The target was the transcription termination/antitermination protein NusG from a Planctomycetota bacterium.

Target sequence: MPLSWYFLRVQVGREERIRKSLVARVKQSGLDERVAQVIVPTEEVAEVREGKRRIRKRKLYPGYLMMQADLSDEVWFTLRETPGFGDFVGARSAPTPMSDEEVENVLGRMRASKDQPKMSVQFQKGDRVKIKQGPFENMDGVVEEVHPEKGTLEVAVTIFGRSTPVSLGYWEVESI

Starting nanobody, numbered sequentially along the chain: EVQLVESGGGLVQAGGSLRLSCVASGIIISEHPLAWYRQPPGNERDWVATIILSSTDYADSVKGRFTVSRDNAKNTLYLQMNSLEPEDTATYYCWDLNSRIWGQGTLVTVSS

All structures and binding effects described here were computed rather than measured.

## Variant 1: L97G, N98Y, S99Q

The substitutions L97G, N98Y and S99Q changed the binder's CDR3 loop. Leu97 had rested on target Pro62, Asn98 had grazed target Lys59, Leu60 and Pro62, and Ser99 had no lasting partner. Predicted binding improved, and this became the working design.

The binder shifted, and Tyr98 lay against target Glu43, Arg58 and Leu60, hydrogen-bonding to Glu43 and, through its own backbone, to Arg58. Gly97 and Gln99 made only light contact. Tyrosine's broad ring and hydroxyl plausibly suited this mixed polar and nonpolar patch, though its contribution was not isolated.

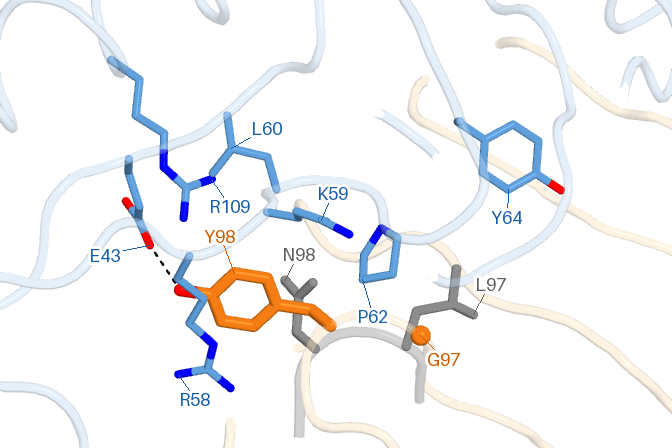
N98Y and L97G near target Glu43, Arg58, Leu60 and Pro62, with old side chains gray, new ones orange and target residues blue. Dashes in these pictures mark polar contacts in a single prediction; the text goes by what most predictions agree on, which may be fewer bonds.

## Variant 2: I52V, R100E

I52V shortened CDR2's Ile52, which sat against target Phe7, Tyr61 and Tyr64, while R100E reversed a CDR3 charge with no steady partner. The variant was a far poorer predicted binder and could not be placed reliably on the target. Losing a carbon may have loosened the fit against those aromatic rings.

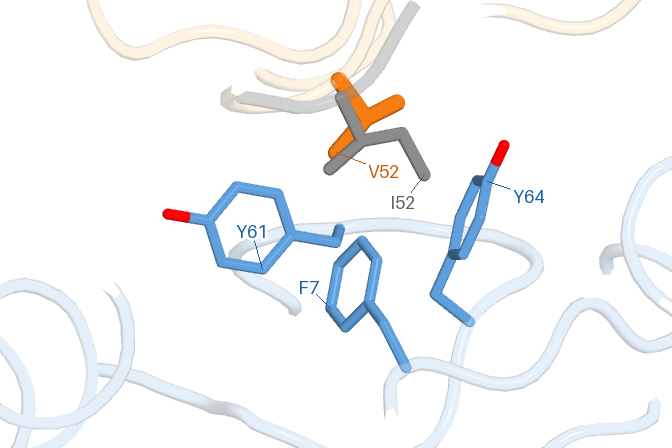
I52V beside target Phe7, Tyr61 and Tyr64.

## Variant 3: P33R, S55N, Q99W

P33R replaced a CDR1 proline lying on target Tyr61. S55N changed a CDR2 serine skimming target Phe7, Val89 and Thr96, and Q99W a glutamine brushing target Arg58. The calculation strongly disfavored the combination. No dependable arrangement emerged to explain why, although a long, charged arginine might fit poorly where compact proline had been.

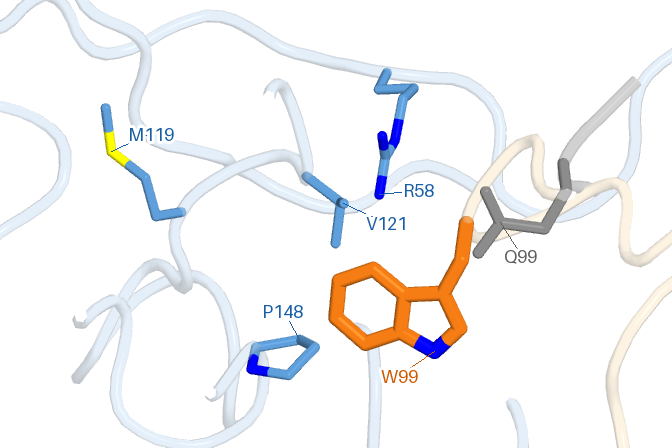
Q99W with target Arg58, Met119, Val121 and Pro148.

## Variant 4: P33V, I52V, Q99S

P33V and I52V altered two residues touching the target's aromatic cluster, and Q99S shortened the glutamine near target Arg58. The modelled interface deteriorated sharply.

Yet Val33 reached target Tyr61 and Tyr64, and Val52 kept isoleucine's partners. Ser99 lost contact, and Tyr98 hydrogen-bonded to target Arg58 through its side chain instead of its backbone. These contacts did not readily explain the loss, but I52V was again a suspect.

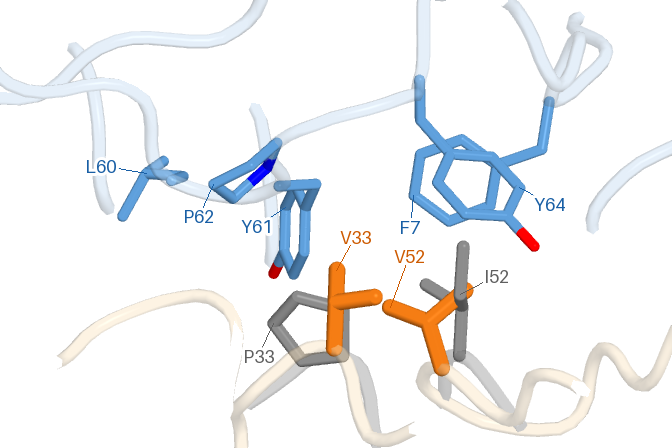
I52V and P33V among target Phe7, Tyr61 and Tyr64.

## Variant 5: I52V, Q99T

I52V, at the aromatic cluster, was now paired with Q99T, beside target Arg58. Predicted binding was greatly reduced, and the binder's position was uncertain. The recurrence of I52V with different companions suggested that valine was too small here, although it was never tested alone.

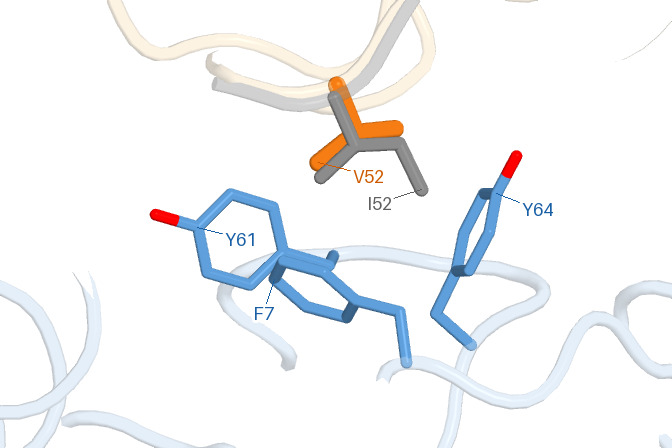
I52V facing target Phe7, Tyr61 and Tyr64.

## Variant 6: S55H

The single substitution S55H enlarged the serine that had only skimmed target Phe7, Val89 and Thr96. This was a much better predicted binder and became the working design.

His55 settled against target Phe7, Thr96 and Met98 and hydrogen-bonded to target Glu102. Its ring probably filled space that serine had left empty, while offering a hydrogen-bond donor to the carboxylate.

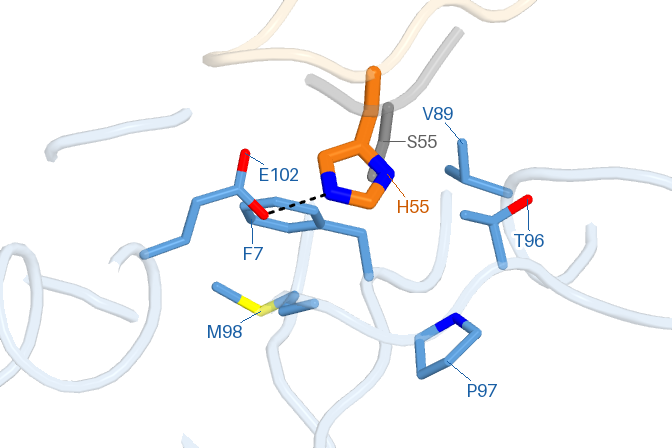
S55H with target Phe7, Thr96, Met98 and Glu102.

## Variant 7: P33V, R100E

P33V replaced the proline, by now resting on target Leu60 and Tyr61, and R100E replaced an arginine just reaching target Lys59 and Pro62. The modelled interface improved, and both substitutions were carried forward.

Val33 contacted target Tyr61 and Tyr64, while Glu100 stayed peripheral. The binder's Leu53 gained target Tyr61, Trp95 gained target Val12, and His55 exchanged target Met98 for Val89. Branched, nonpolar valine may have fitted the rings better, but neither substitution could be credited alone. Both had earlier accompanied I52V, strengthening the suspicion against that change.

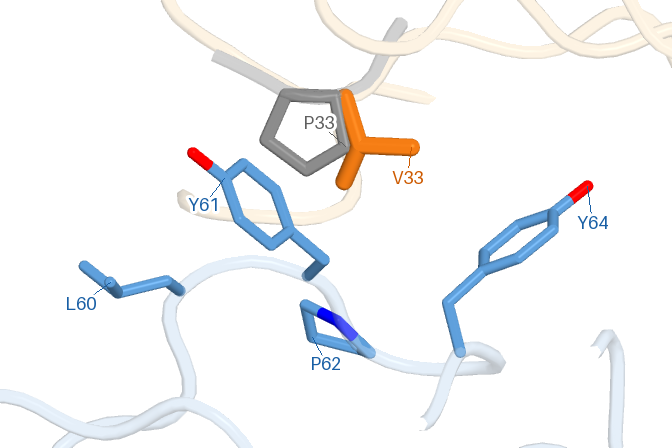
P33V beside target Leu60, Tyr61 and Tyr64.

## Variant 8: V33L, I52T, Y98Q

At the aromatic cluster, V33L added bulk and I52T added polarity, while Y98Q removed the ring lying against target Glu43, Arg58 and Leu60. Together they were expected to hurt binding badly. No trustworthy complex formed, perhaps because two contact patches were disturbed at once.

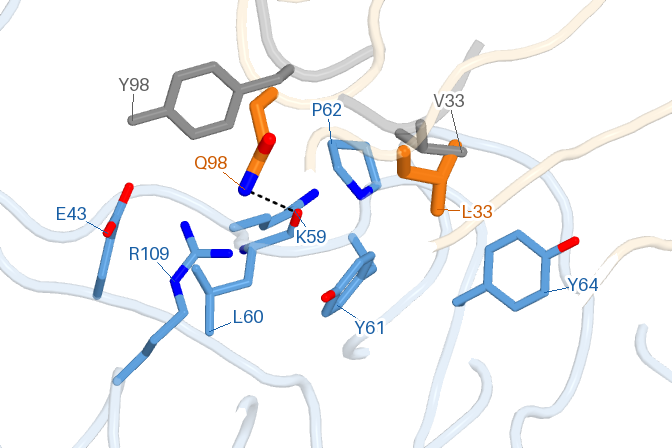
Y98Q and V33L near target Glu43, Leu60, Tyr61 and Tyr64.

## Variant 9: T56I, D57Y

In CDR2, T56I changed a threonine grazing target Val89. D57Y replaced an aspartate that formed a salt bridge with target Arg9, hydrogen-bonded to target Tyr64 and touched Val89. Predicted binding was reduced.

Tyr57 merely leaned on target Tyr64, Ile56 found no steady partner, and His55 lost target Val89. A neutral ring probably could not compensate for the missing charge pair.

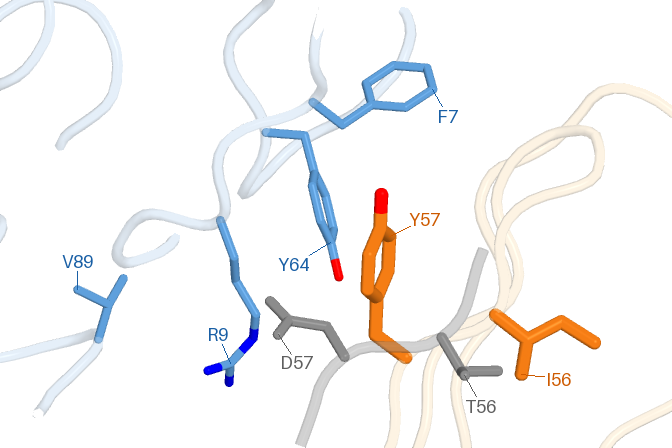
D57Y and T56I with target Arg9, Tyr64 and Val89.

## Variant 10: T50V, Y98F

T50V and Y98F each removed a hydroxyl: CDR2's Thr50 had hydrogen-bonded to target Tyr64, and Tyr98 to target Glu43. The calculation disfavored the pair.

Both bonds disappeared, though Val50 still touched target Tyr64 and Phe98 still touched target Arg58 and Leu60. Asp57 traded its hydrogen bond with target Tyr64 for one to the backbone of target Gly90. Similar shape was apparently insufficient without the polar groups.

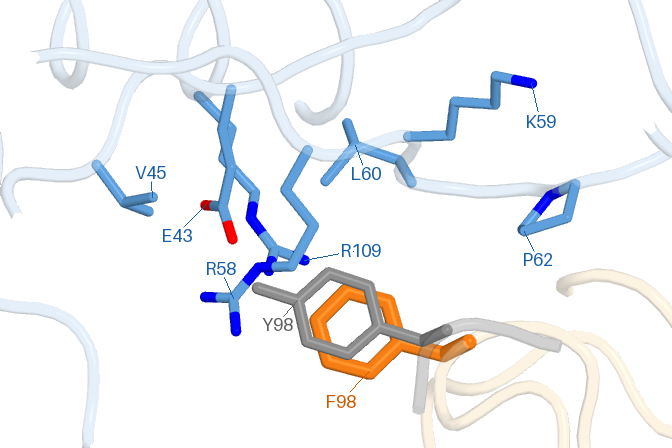
Y98F near target Glu43, Arg58 and Leu60.

## Variant 11: G26N, W95M, Y98W

G26N changed a CDR1 glycine glancing off target Gln124, W95M replaced a CDR3 tryptophan covering target Val12 and Pro62, and Y98W enlarged the tyrosine bonded to target Glu43. The result was a poorer predicted binder.

Asn26 remained marginal, and Met95 made no lasting contact. Trp98 kept target Arg58 and hydrogen-bonded to the backbone of target Leu60, but lost Glu43. Either that loss or the missing flat ring at binder position 95 could have been responsible.

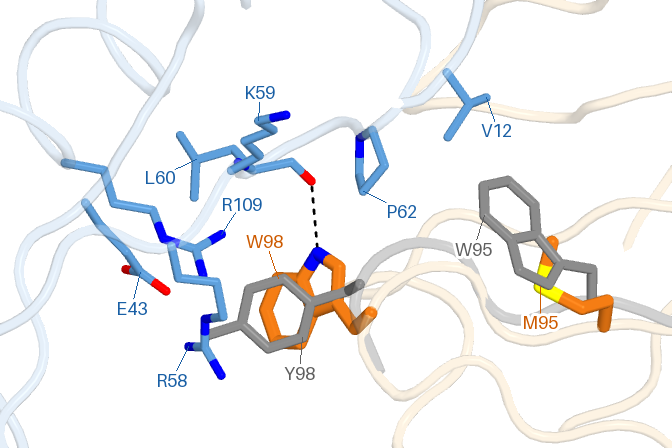
Y98W and W95M with target Val12, Glu43, Arg58, Leu60 and Pro62.

## Variant 12: E31M, Y98F

E31M replaced a CDR1 glutamate in faint contact with target Tyr61, and Y98F again removed the hydroxyl bonded to target Glu43. Predicted binding fell steeply.

Met31 only brushed target Tyr61, Asn105 and Arg109, while Phe98 retained tyrosine's neighbors without its hydrogen bonds. Those bonds likely mattered, but the contacts did not explain why this drop exceeded that of variant 10.

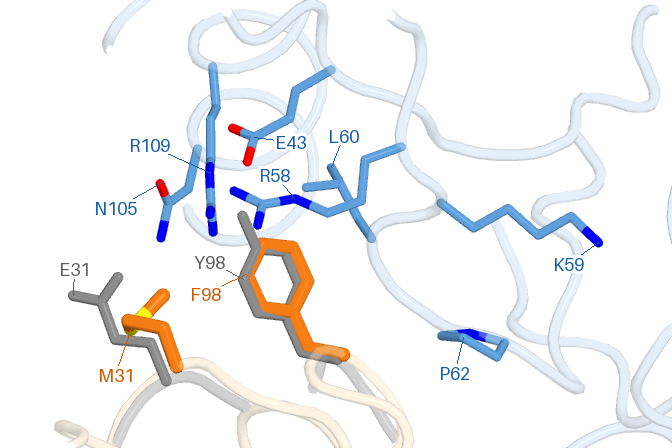
Y98F and E31M near target Glu43, Arg58, Asn105 and Arg109.

## Variant 13: S54D, D57Y, Y98H

S54D replaced a CDR2 serine whose side chain and backbone both hydrogen-bonded to target Glu102. D57Y removed the partner of target Arg9, and Y98H changed that of target Glu43. The set was heavily disfavored by the calculation, which found no convincing placement. Repulsion between Asp54 and target Glu102 may have compounded the loss of the salt bridge.

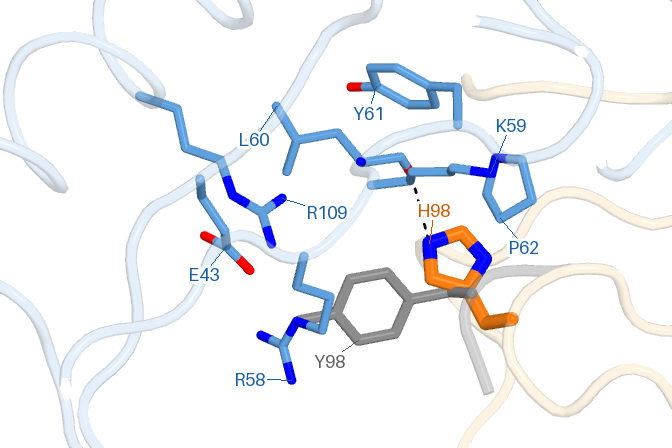
Y98H beside target Glu43, Arg58 and Leu60.

## Variant 14: I52Y

I52Y alone put a large ring where isoleucine had met target Phe7, Tyr61 and Tyr64. Predicted binding was severely reduced, and the binding geometry became uncertain. Tyrosine was probably too bulky; together with the valine and threonine variants, this suggested a site closely fitted to isoleucine.

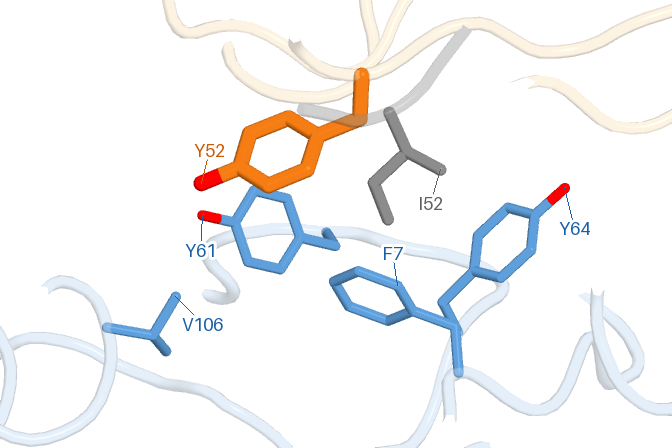
I52Y laid onto the earlier design's pose, with target Phe7, Tyr61, Tyr64 and Val106.

## Variant 15: I27F, L53P, G97L

I27F changed a CDR1 residue brushing target Gln124, and L53P replaced a CDR2 leucine lying against target Phe7, Tyr61 and Glu102. G97L restored leucine where glycine grazed target Pro62. This was a much poorer predicted binder, with no reliable structure to inspect. Proline may have removed useful contact and distorted CDR2, though the other substitutions could have contributed.

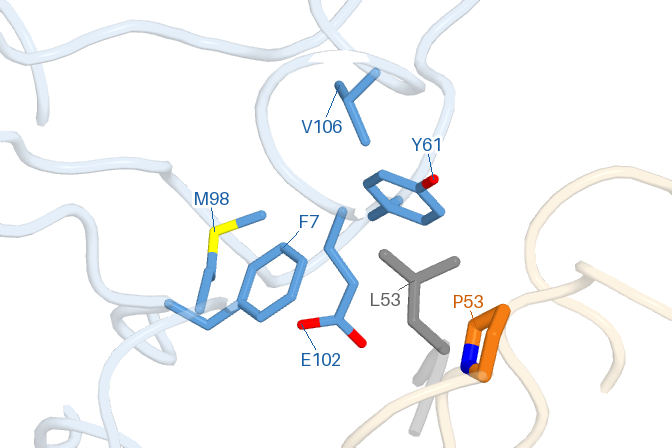
L53P overlaid on the earlier design's pose, near target Phe7, Tyr61 and Glu102.

## Variant 16: G97Y

G97Y placed a ring on the CDR3 glycine that lightly touched target Pro62. The modelled interface deteriorated markedly.

Tyr97 pressed against target Pro62, and Asp57 gained contact with target Arg9 and Tyr64. However, Val33 lost its contact with that tyrosine, Thr50 lost its hydrogen bond to it, and His55 lost target Val89. Added bulk in CDR3 seemingly unsettled the other loops.

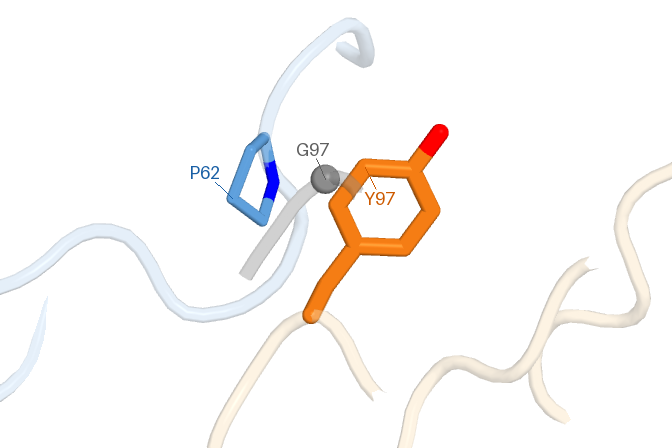
G97Y next to target Pro62.

## The resulting design

The best design was variant 7, a far better predicted binder than the start, carrying P33V, S55H, L97G, N98Y, S99Q and R100E.

Final sequence: EVQLVESGGGLVQAGGSLRLSCVASGIIISEHVLAWYRQPPGNERDWVATIILSHTDYADSVKGRFTVSRDNAKNTLYLQMNSLEPEDTATYYCWDGYQEIWGQGTLVTVSS

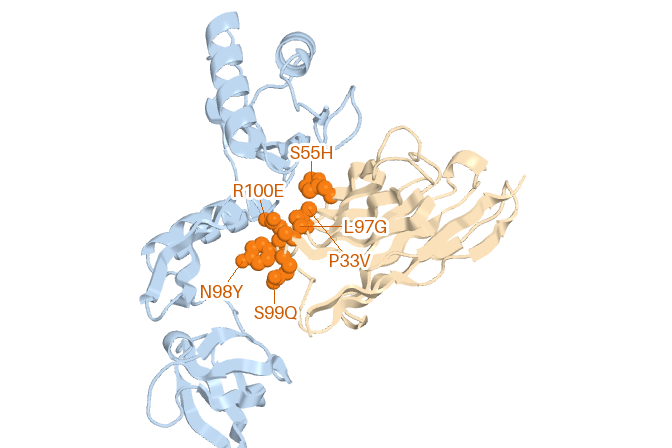
The whole final complex, with the target pale blue, the binder pale orange and side chains that differ from the start as orange spheres.

## What the predictions favored

Against target Phe7, Tyr61 and Tyr64, the predictions favored closely fitting aliphatic side chains: the binder's Val33, Ile52 and Leu53. Polar partners surrounded them, with Thr50 bonding to target Tyr64, acidic Asp57 pairing with target Arg9, and Ser54 and His55 bonding to target Glu102. His55 was the only gain isolated by a single substitution. In CDR3, they favored broad Trp95 over target Val12 and Pro62, glycine at 97, and Tyr98 with both ring and hydroxyl for target Glu43, Arg58 and Leu60.

The clearest things to avoid were bulky rings at binder positions 52 and 97. Less directly, the combined variants argued against shrinking Ile52 or Trp95, putting proline at 53 or an acid at 54, neutralizing Asp57, and removing the hydroxyls of Thr50 and Tyr98.